Reading an antibody interface on filamentous hemagglutinin

The target, filamentous hemagglutinin from Xanthomonas vasicola, possibly a single domain: MDNGGALLAGANFDAHVLGTLTNTGSIAGRQLVSLDAGRIEHLGGRISGNQVALTSASDIDIQGRACER

The starting antibody Fv: VH: QVQLQQWGAGLLKPSETLSLTCGVYGESISLNAWSWVRQPPGKRLEWIGEIYPNGQTEYHPSLKSRVTISLDMSKNQFSLNLTSVTAADTAVYFCARLNVDYLFALDPWGQGTLVTVSS VL: DIQMTQSPSFVSASVGDRVTITCRASQGIDDGLAWYQQKPGKAPKLVIYAASNLQSGVPSRFSGSGSGTEFTLTISSLQPEDFATYYCQHSYDSLSFGQGTKLEIK

In silico complex, binder last:
């Protein structure tokens, strides 16, 4: 799953992928952002929410900005 | 600098539909979430609801059956419809940006529109 | 839903005074709280976001603190332009505003 520079937003944002989740855009959830993947690559952009839960089977690579937790 | 300008009819009869529009200038409407808030005379601010770029909405439970918030991406605008109005709906109505970068604080706000529901 | 309670409802103060306004949430909201200033006939203005972050263009005499359920807005040296009504607001579930604190000249 790739978010290449778009805003993915909702009151709750929830993504579950077996492979790699790559983000260079904006992911936002007013209440919760929940990302669960084999590998998470946050390489740019932002992840924002009142609660942010990142779960990875292997690595979480963070070079972008994460808001909240 | 982002600015919000709002317009719509300010005088309604009971049972009519309130319809307001907010134009967004200086930013694409796809970059944030958008909200309507109202303030009855002399009372606290009341959140009405919000809309996200993908069209998802959330509404205050007490208004959910009567409210619709919509986006128009081509005009860079969003709107409020509130059906079956009564005197209790008399208020100043504000549009506002629900700023994802500021943990969903409301900034900026539109100028406000007084909506009066007469008998 | 989460209820927000402000105290005091009313402050009478002089220019130069230090003023503190408190907001309490009925449940924990971490730092998900904003403060707004509203003058009569005007839209609210954002003062503080995420409990403690000062909005651009807001004077440094304004500050916010707190987390969880208790939050404060402080004006360290009150100026004539600071007389207004102040609201807190959370952004978590179906959001609510506090009832407001009216700050007026003594």
């Amino acid at each position: 799953m790739d978010n290449g520079g778009a805003l993915l937003a909702g009151a709750n944002f929830d993504a579950h992928v077996l492979g790699t989740l790559t983000n260079t855009g904006s992911i936002a959830g007013r209440q919760l952002v929940s990302l669960d993947a084999g590998r998470i690559e946050h390489l740019g952009g932002r992840i924002s929410g009142n609660q942010v839960a990142l779960t990875s089977a292997s690595d979480i690579d963070i070079q972008g900005r994460a808001c909240e937790r | 600098q982002v600015q919000l300008q709002q317009w719509g009819a300010g005088l309604l009869k009971p049972s009519e539909t309130l319809s307001l529009t907010c134009g967004v200038y200086g930013e694409s409407i796809s970059l944030n979430a958008w909200s309507w808030v109202r303030q009855p005379p002399g009372k606290r601010l009341e959140w009405i609801g919000e809309i996200y770029p993908n069209g998802q909405t959330e509404y205050h439970p007490s208004l959910k059956s009567r409210v619709t918030i919509s986006l128009d991406m081509s005009k860079n605008q969003f709107s409020l419809n509130l059906t079956s109005v009564t005197a209790a709906d008399t208020a100043v109505y504000f549009c506002a940006r629900l700023n994802v970068d500021y943990l969903f604080a409301l900034d900026p706000w539109g100028q406000g529109t007084l909506v009066t529901v007469s008998s | 839903d989460i209820q927000m309670t402000q105290s005091p409802s009313f402050v009478s103060a002089s220019v130069g005074d230090r003023v503190t306004i408190t907001c309490r949430a009925s449940q924990g909201i971490d730092d998900g709280l904003a403060w707004y200033q509203q003058k009569p006939g005007k839209a609210p203005k954002l003062v503080i976001y995420a409990a403690s972050n000062l909005q651009s263009g807001v004077p440094s005499r304004f500050s916010g603190s707190g987390s969880g359920t208790e939050f404060t807005l402080t004006i360290s040296s009150l100026q004539p332009e600071d007389f207004a009504t102040y609201y807190c607001q959370h952004s978590y579930d179906s959001l609510s505003f506090g009832q407001g604190t009216k700050l007026e000249i003594k």

The site combines target strands (A9, A28, R46, G49) with loops (G10, G29, R30, Q31, N50, R69). Antibody residues carry H: for the heavy chain or L: for the light, numbered sequentially along each; target residues have no prefix. At the outset, H:E50, H:D101 and L:D30 form salt bridges with R30, R46 and R69, respectively. All structures and binding outcomes here are computed, not measured. Each round is compared with the current lead, initially the starting Fv.

1. What does H:F104Y/L:D31S/L:S91Q do? H:F104, in CDR-H3, packs against A28, G29 and R30; L:D31 grazes E68; L:S91 hydrogen-bonds to R30 and N50. Prediction: it binds better and becomes the current lead. The pose shifts, and H:Y104 adds hydrogen bonds to the backbone of A9 and A28, while H:Y52 gains one to R30. L:S31 and L:Q91 make only light contact. The new hydroxyl plausibly helps, though the three swaps share the credit.

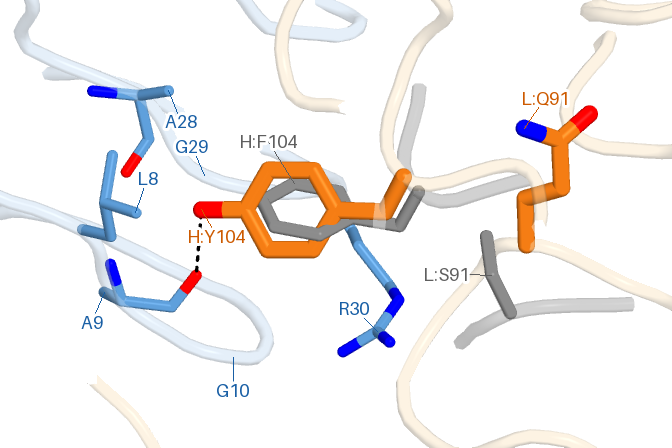
H:F104Y and L:S91Q near A9, A28 and R30, with the old binder laid onto the new pose, old side chains gray, new ones orange and target residues blue. These views use one predicted model apiece and draw its polar contacts as dashes; the text goes by what most predictions agree on, which may be fewer bonds.

2. Can amides serve in H:L103N/H:Y104Q/L:Y92Q? H:L103 rests on R30, G49 and N50, H:Y104 bonds to A9 and A28, and L:Y92 lies against Q31 with a backbone hydrogen bond. Prediction: a large loss, with no reliable pose. Amides can hydrogen-bond, but probably cannot replace so much packing surface.

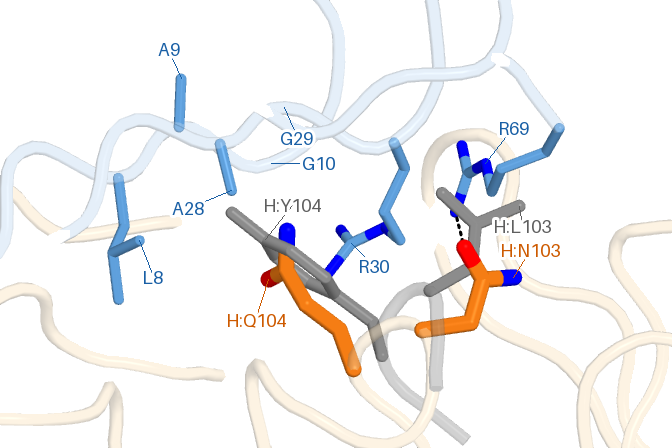
H:Y104Q and H:L103N with A9, A28, R30 and R69.

3. How does H:N32M/H:V100E fare? H:N32, in CDR-H1, brushes L8, and H:V100 packs against it. Prediction: it scores below the lead and cannot be placed confidently. A charged glutamate may be a poor neighbour for leucine, although the longer methionine could also be responsible.

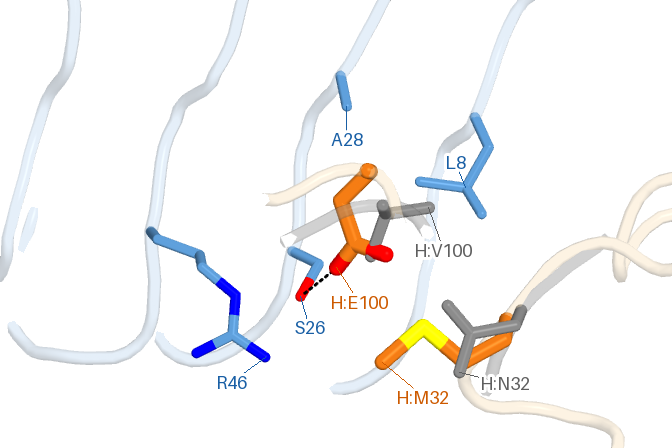
H:V100E and H:N32M with L8, A28 and R46.

4. What follows from H:D101R/L:Y92F? H:D101 pairs with R46, and L:Y92, in CDR-L3, sits against Q31. Prediction: the effect is strongly negative, and the pose is uncertain. Arginine facing arginine would turn attraction into repulsion, a likelier cause than the missing hydroxyl, though neither is tested alone.

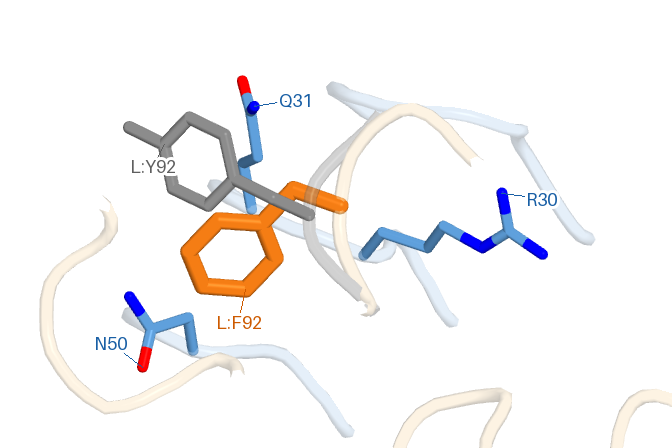
L:Y92F with R30, Q31 and N50.

5. Suppose one ring goes and another arrives, in H:Y104N/L:G32Y? H:Y104 covers A9 and A28 through R30; L:G32, in CDR-L1, just reaches N50. Prediction: much less likely to bind, by the model, which settles on no pose. Asparagine may be too short for the tyrosine's bonds, and a ring replacing glycine may crowd the interface.

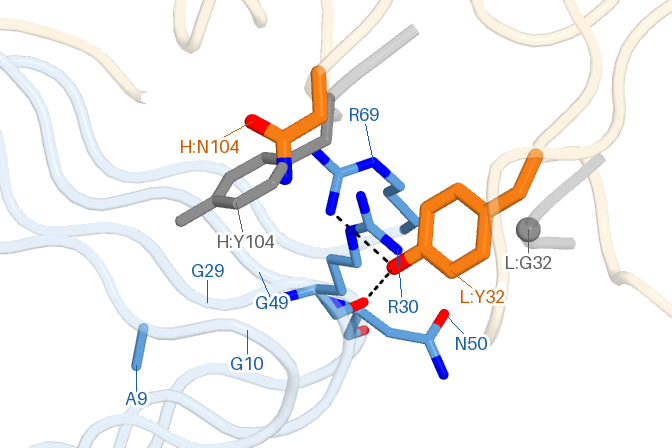
H:Y104N and L:G32Y with A9, R30 and N50.

6. What about H:L98V/H:L103P in CDR-H3? H:L98 skims R30, while H:L103 lies across R30, G49 and N50. Prediction: it scores far below the lead, without a dependable pose. Proline restricts the backbone and offers less reach, so it may distort the loop; valine's share is unknown.

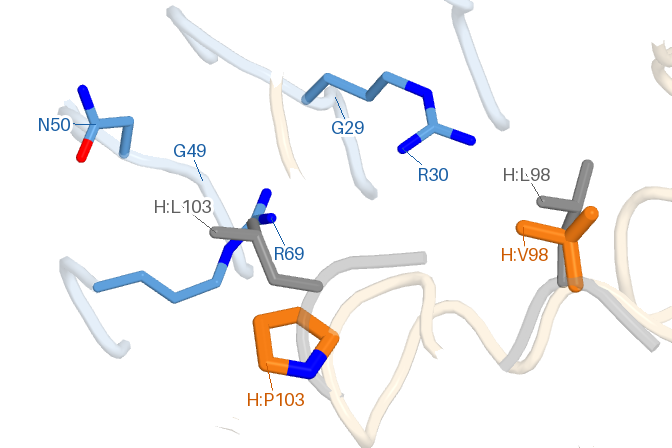
H:L103P and H:L98V with R30, G49 and N50.

7. How does CDR-L3 take L:D93N/L:L95R? L:D93 lightly touches G10, R30 and Q31, and L:L95 grazes R30. Prediction: binding is far worse, and no convincing pose emerges. Such faint contacts explain little, but removing an acid and adding a base beside R30 is plausibly unfavourable.

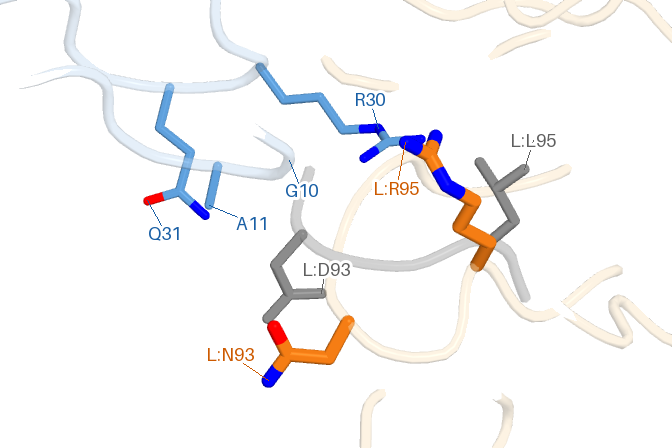
L:D93N and L:L95R near R30 and Q31, with the variant laid onto the lead's pose.

8. Where does H:L31H/H:Y52Q take us? H:L31 brushes A6 and L8. H:Y52, in CDR-H2, packs along L8, A9 and G10 and hydrogen-bonds to R30. Prediction: a loss, with the placement unresolved. Glutamine keeps a polar tip but lacks the flat ring that seems to suit this stretch.

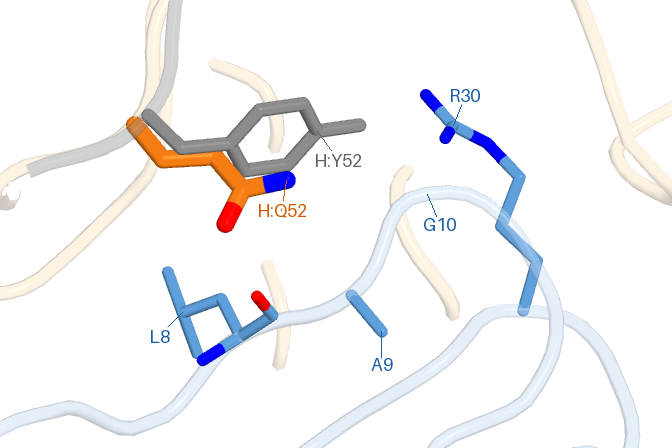
H:Y52Q with L8, A9, G10 and R30.

9. What happens around R30 with H:Y104D/L:Q91D/L:D93Q? H:Y104 packs against it while bonding to A9 and A28; L:Q91 and L:D93 touch it only lightly. Prediction: the effect is heavily negative, leaving no trustworthy pose. Acids near arginine can pair well, but here they apparently cannot compensate for the tyrosine's shape and bonds.

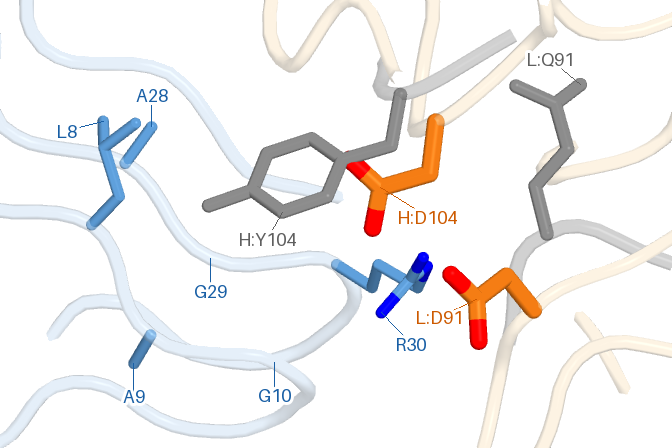
H:Y104D and L:Q91D near A9, A28 and R30, with the variant laid onto the lead's pose.

10. What do larger side chains do in H:L103F/L:Y92W? H:L103 contacts R30, G49 and N50, and L:Y92 contacts Q31. Prediction: a large gain, making this the current lead. H:F103 now packs against C67, E68 and R69, while L:W92 keeps the backbone bond to Q31 and extends to N50. Hydrogen bonds also appear from H:D101 to R46, L:D30 to N50 and L:Q91 to R69. The broader rings probably seat both loops more fully, though their contributions are not separated.

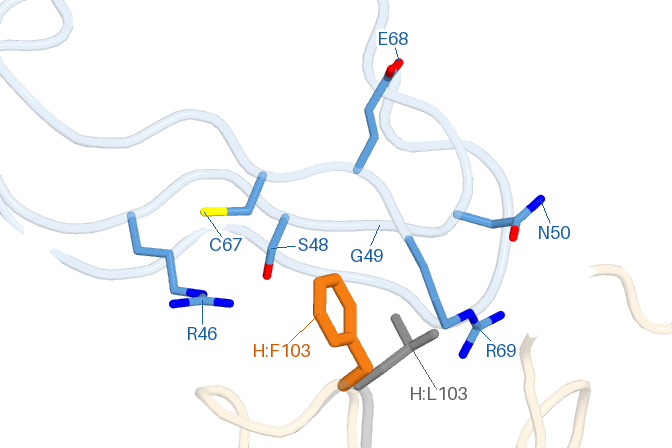
H:L103F with N50, C67, E68 and R69.

11. How does H:F103I/L:S94D compare? H:F103 spans C67 to R69, whereas L:S94 has no lasting target contact. Prediction: it scores well below the lead. H:I103 keeps R69 but trades C67 and E68 for R30 and G49, and H:D101 loses its backbone bond to R46. L:D94 stays out of contact. Since isoleucine sits much as leucine did, the ring's reach seems to matter beyond hydrophobicity alone.

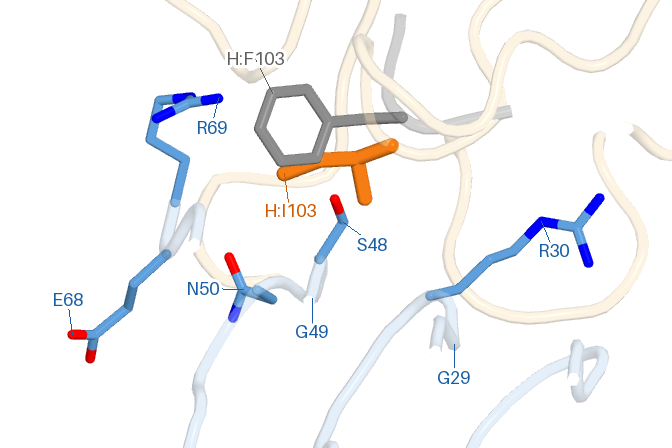
H:F103I with R30, G49, E68 and R69.

12. What comes of H:Y104D/L:W92Y on this lead? H:Y104 bonds to A9 and A28, and L:W92 covers Q31 and N50. Prediction: far less likely to bind, by the model, with no firm pose. Aspartate probably leaves the tyrosine's space unfilled, as in round 9, and the smaller light-chain ring may add to the cost.

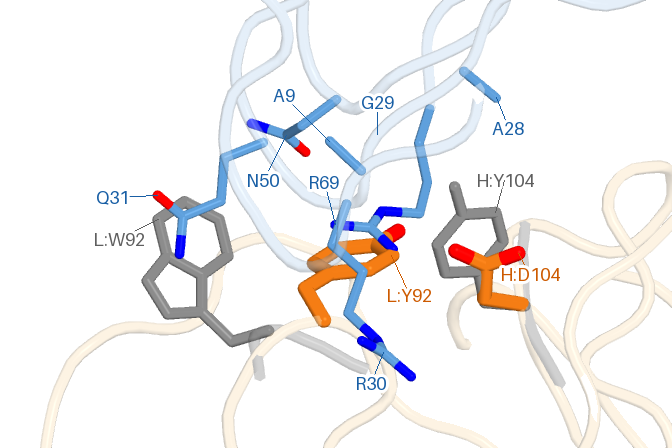
H:Y104D and L:W92Y near A28, Q31 and N50, with the variant laid onto the lead's pose.

13. And the light-chain set L:D30G/L:W92Y/L:S94T? L:D30 hydrogen-bonds to N50, L:W92 packs against Q31 and N50, and L:S94 makes no regular contact. Prediction: a steep loss. L:G30 and L:T94 have no steady partner, L:Y92 holds only Q31, and H:F103 exchanges E68 for S48. Positions 30 and 92 both release N50, which may explain the drop.

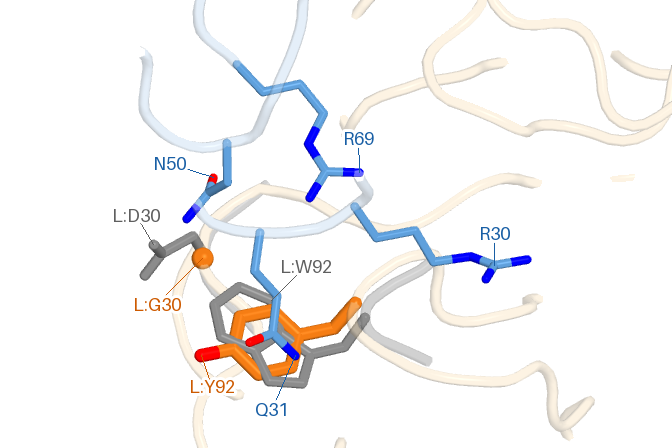
L:W92Y and L:D30G with Q31, N50 and R69.

14. What changes with H:Y104F/L:S31N? H:Y104 bonds to the backbone of A9 and A28, and L:S31 grazes R69. Prediction: it binds much worse. H:F104 still packs on A28 through R30 and adds L8, but the hydrogen bonds vanish. L:N31 rests against R69, while H:D101 loses its backbone bond to R46 and H:F103 leaves E68. Alongside round 1, this points to the hydroxyl, although position 31 changes both times.

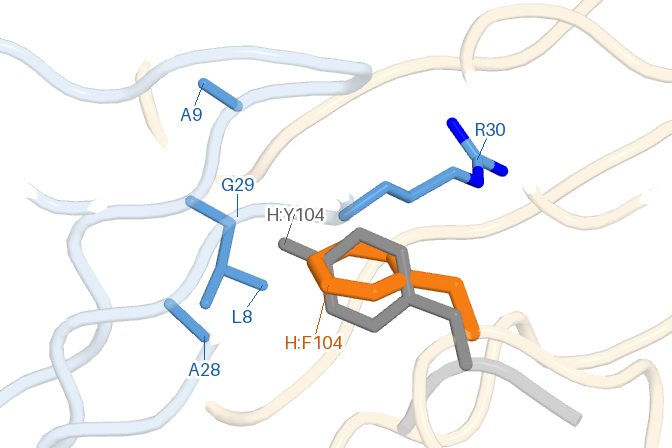
H:Y104F with L8, A9, A28 and R30.

15. How about H:Y52N/H:P53A/H:L98I? H:Y52 lines L8 through G10 and bonds to R30, H:P53 leans on L8, and H:L98 brushes R30. Prediction: a strongly negative effect, with no clear pose. Shrinking both CDR-H2 residues probably strips the cover from L8, and losing proline may loosen the loop.

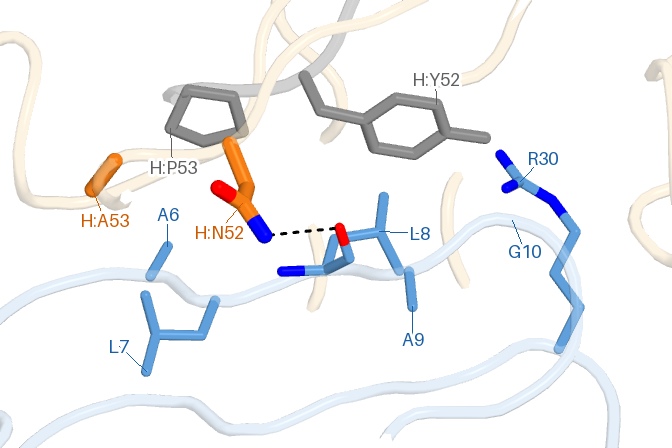
H:Y52N and H:P53A with L8, A9, G10 and R30.

16. What of a bigger ring, in H:Y52W/L:S31A? H:Y52 lies along L8 through G10 and bonds to R30; L:S31 just meets R69. Prediction: it scores far below the lead, and its placement is unreliable. Tryptophan is aromatic but differs in outline and lacks the hydroxyl, so it may fit this spot poorly.

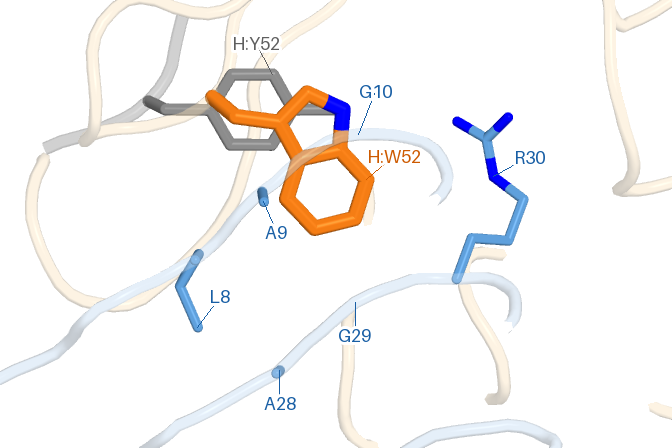
H:Y52W with L8, A9, G10 and R30.

17. What of a small hydroxyl side chain, in H:Y52S/L:S31D? The same contacts are at stake, and L:31 regains its starting residue. Prediction: a large loss, again without a secure pose. Serine is probably too short to cover L8 through G10 and reach R30. Glutamine, asparagine, tryptophan and serine together suggest that both tyrosine's shape and its tip count, though each came with other swaps.

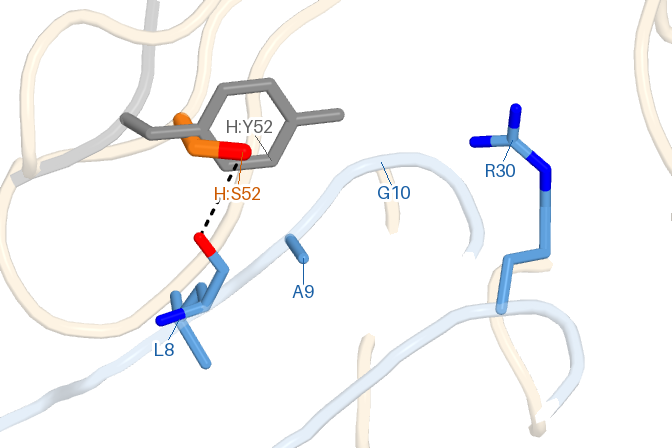
H:Y52S with L8, A9, G10 and R30.

18. What does H:D101E/H:Y102L do to CDR-H3? H:D101 holds R46 through a salt bridge and a backbone hydrogen bond; H:Y102 has no persistent target contact. Prediction: the effect is positive, and this becomes the current lead. H:E101 keeps both links and adds a salt bridge to R65, probably through its extra methylene. H:L102 also stays clear of the target, though an indirect effect remains possible.

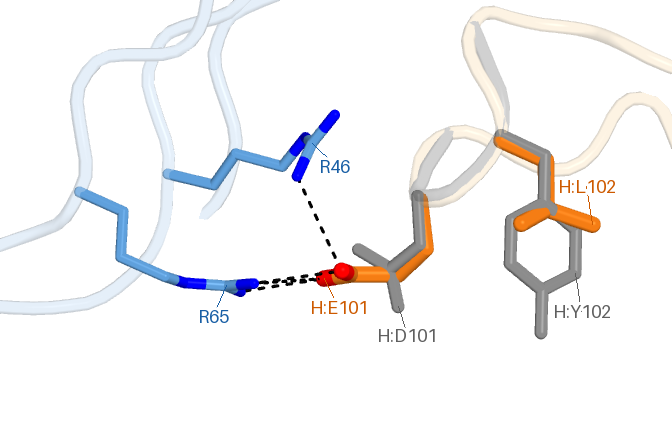
H:D101E and H:Y102L with R46 and R65.

The best design overall is that of round 18, carrying H:D101E/H:Y102L/H:L103F/H:F104Y/L:D31S/L:S91Q/L:Y92W. It has a confidently modelled interface and is predicted to bind far better than the start.

Its sequence: VH: QVQLQQWGAGLLKPSETLSLTCGVYGESISLNAWSWVRQPPGKRLEWIGEIYPNGQTEYHPSLKSRVTISLDMSKNQFSLNLTSVTAADTAVYFCARLNVELFYALDPWGQGTLVTVSS VL: DIQMTQSPSFVSASVGDRVTITCRASQGIDSGLAWYQQKPGKAPKLVIYAASNLQSGVPSRFSGSGSGTEFTLTISSLQPEDFATYYCQHQWDSLSFGQGTKLEIK

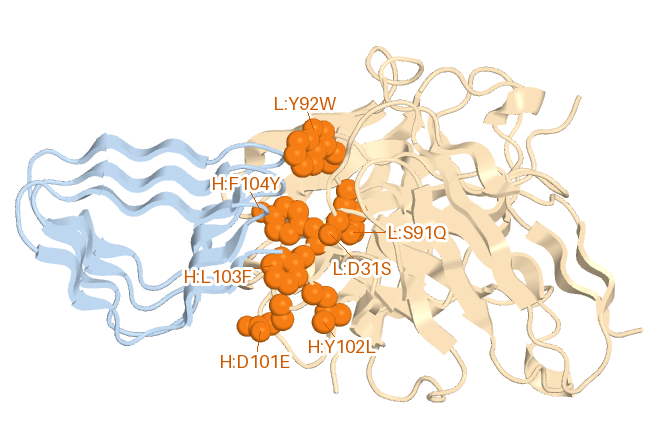
The final complex, with the target pale blue, the binder pale orange and side chains that differ from the start as orange spheres.

What does this target want from a binder? The predictions favor particular rings in particular places: tyrosine at H:104 to bond with the A9 and A28 backbone, tyrosine at H:52 to cover L8 through G10 and reach R30, phenylalanine at H:103 against C67 through R69, and tryptophan at L:92 across Q31 and N50. They also favor acids facing the arginines, with glutamate at H:101 spanning R46 and R65 and H:E50 pairing with R30. H:P53 and H:V100 supply nonpolar cover for L8, and L:D30 gives N50 a hydrogen-bond partner.

The predictions disfavor new positive charge beside R30 or R46, charge against L8, proline at H:103, and smaller or non-aromatic replacements for the rings. Even another aromatic residue scores poorly at H:52 or H:104. Because every round combines swaps, these preferences are inferences, best supported where several rounds agree.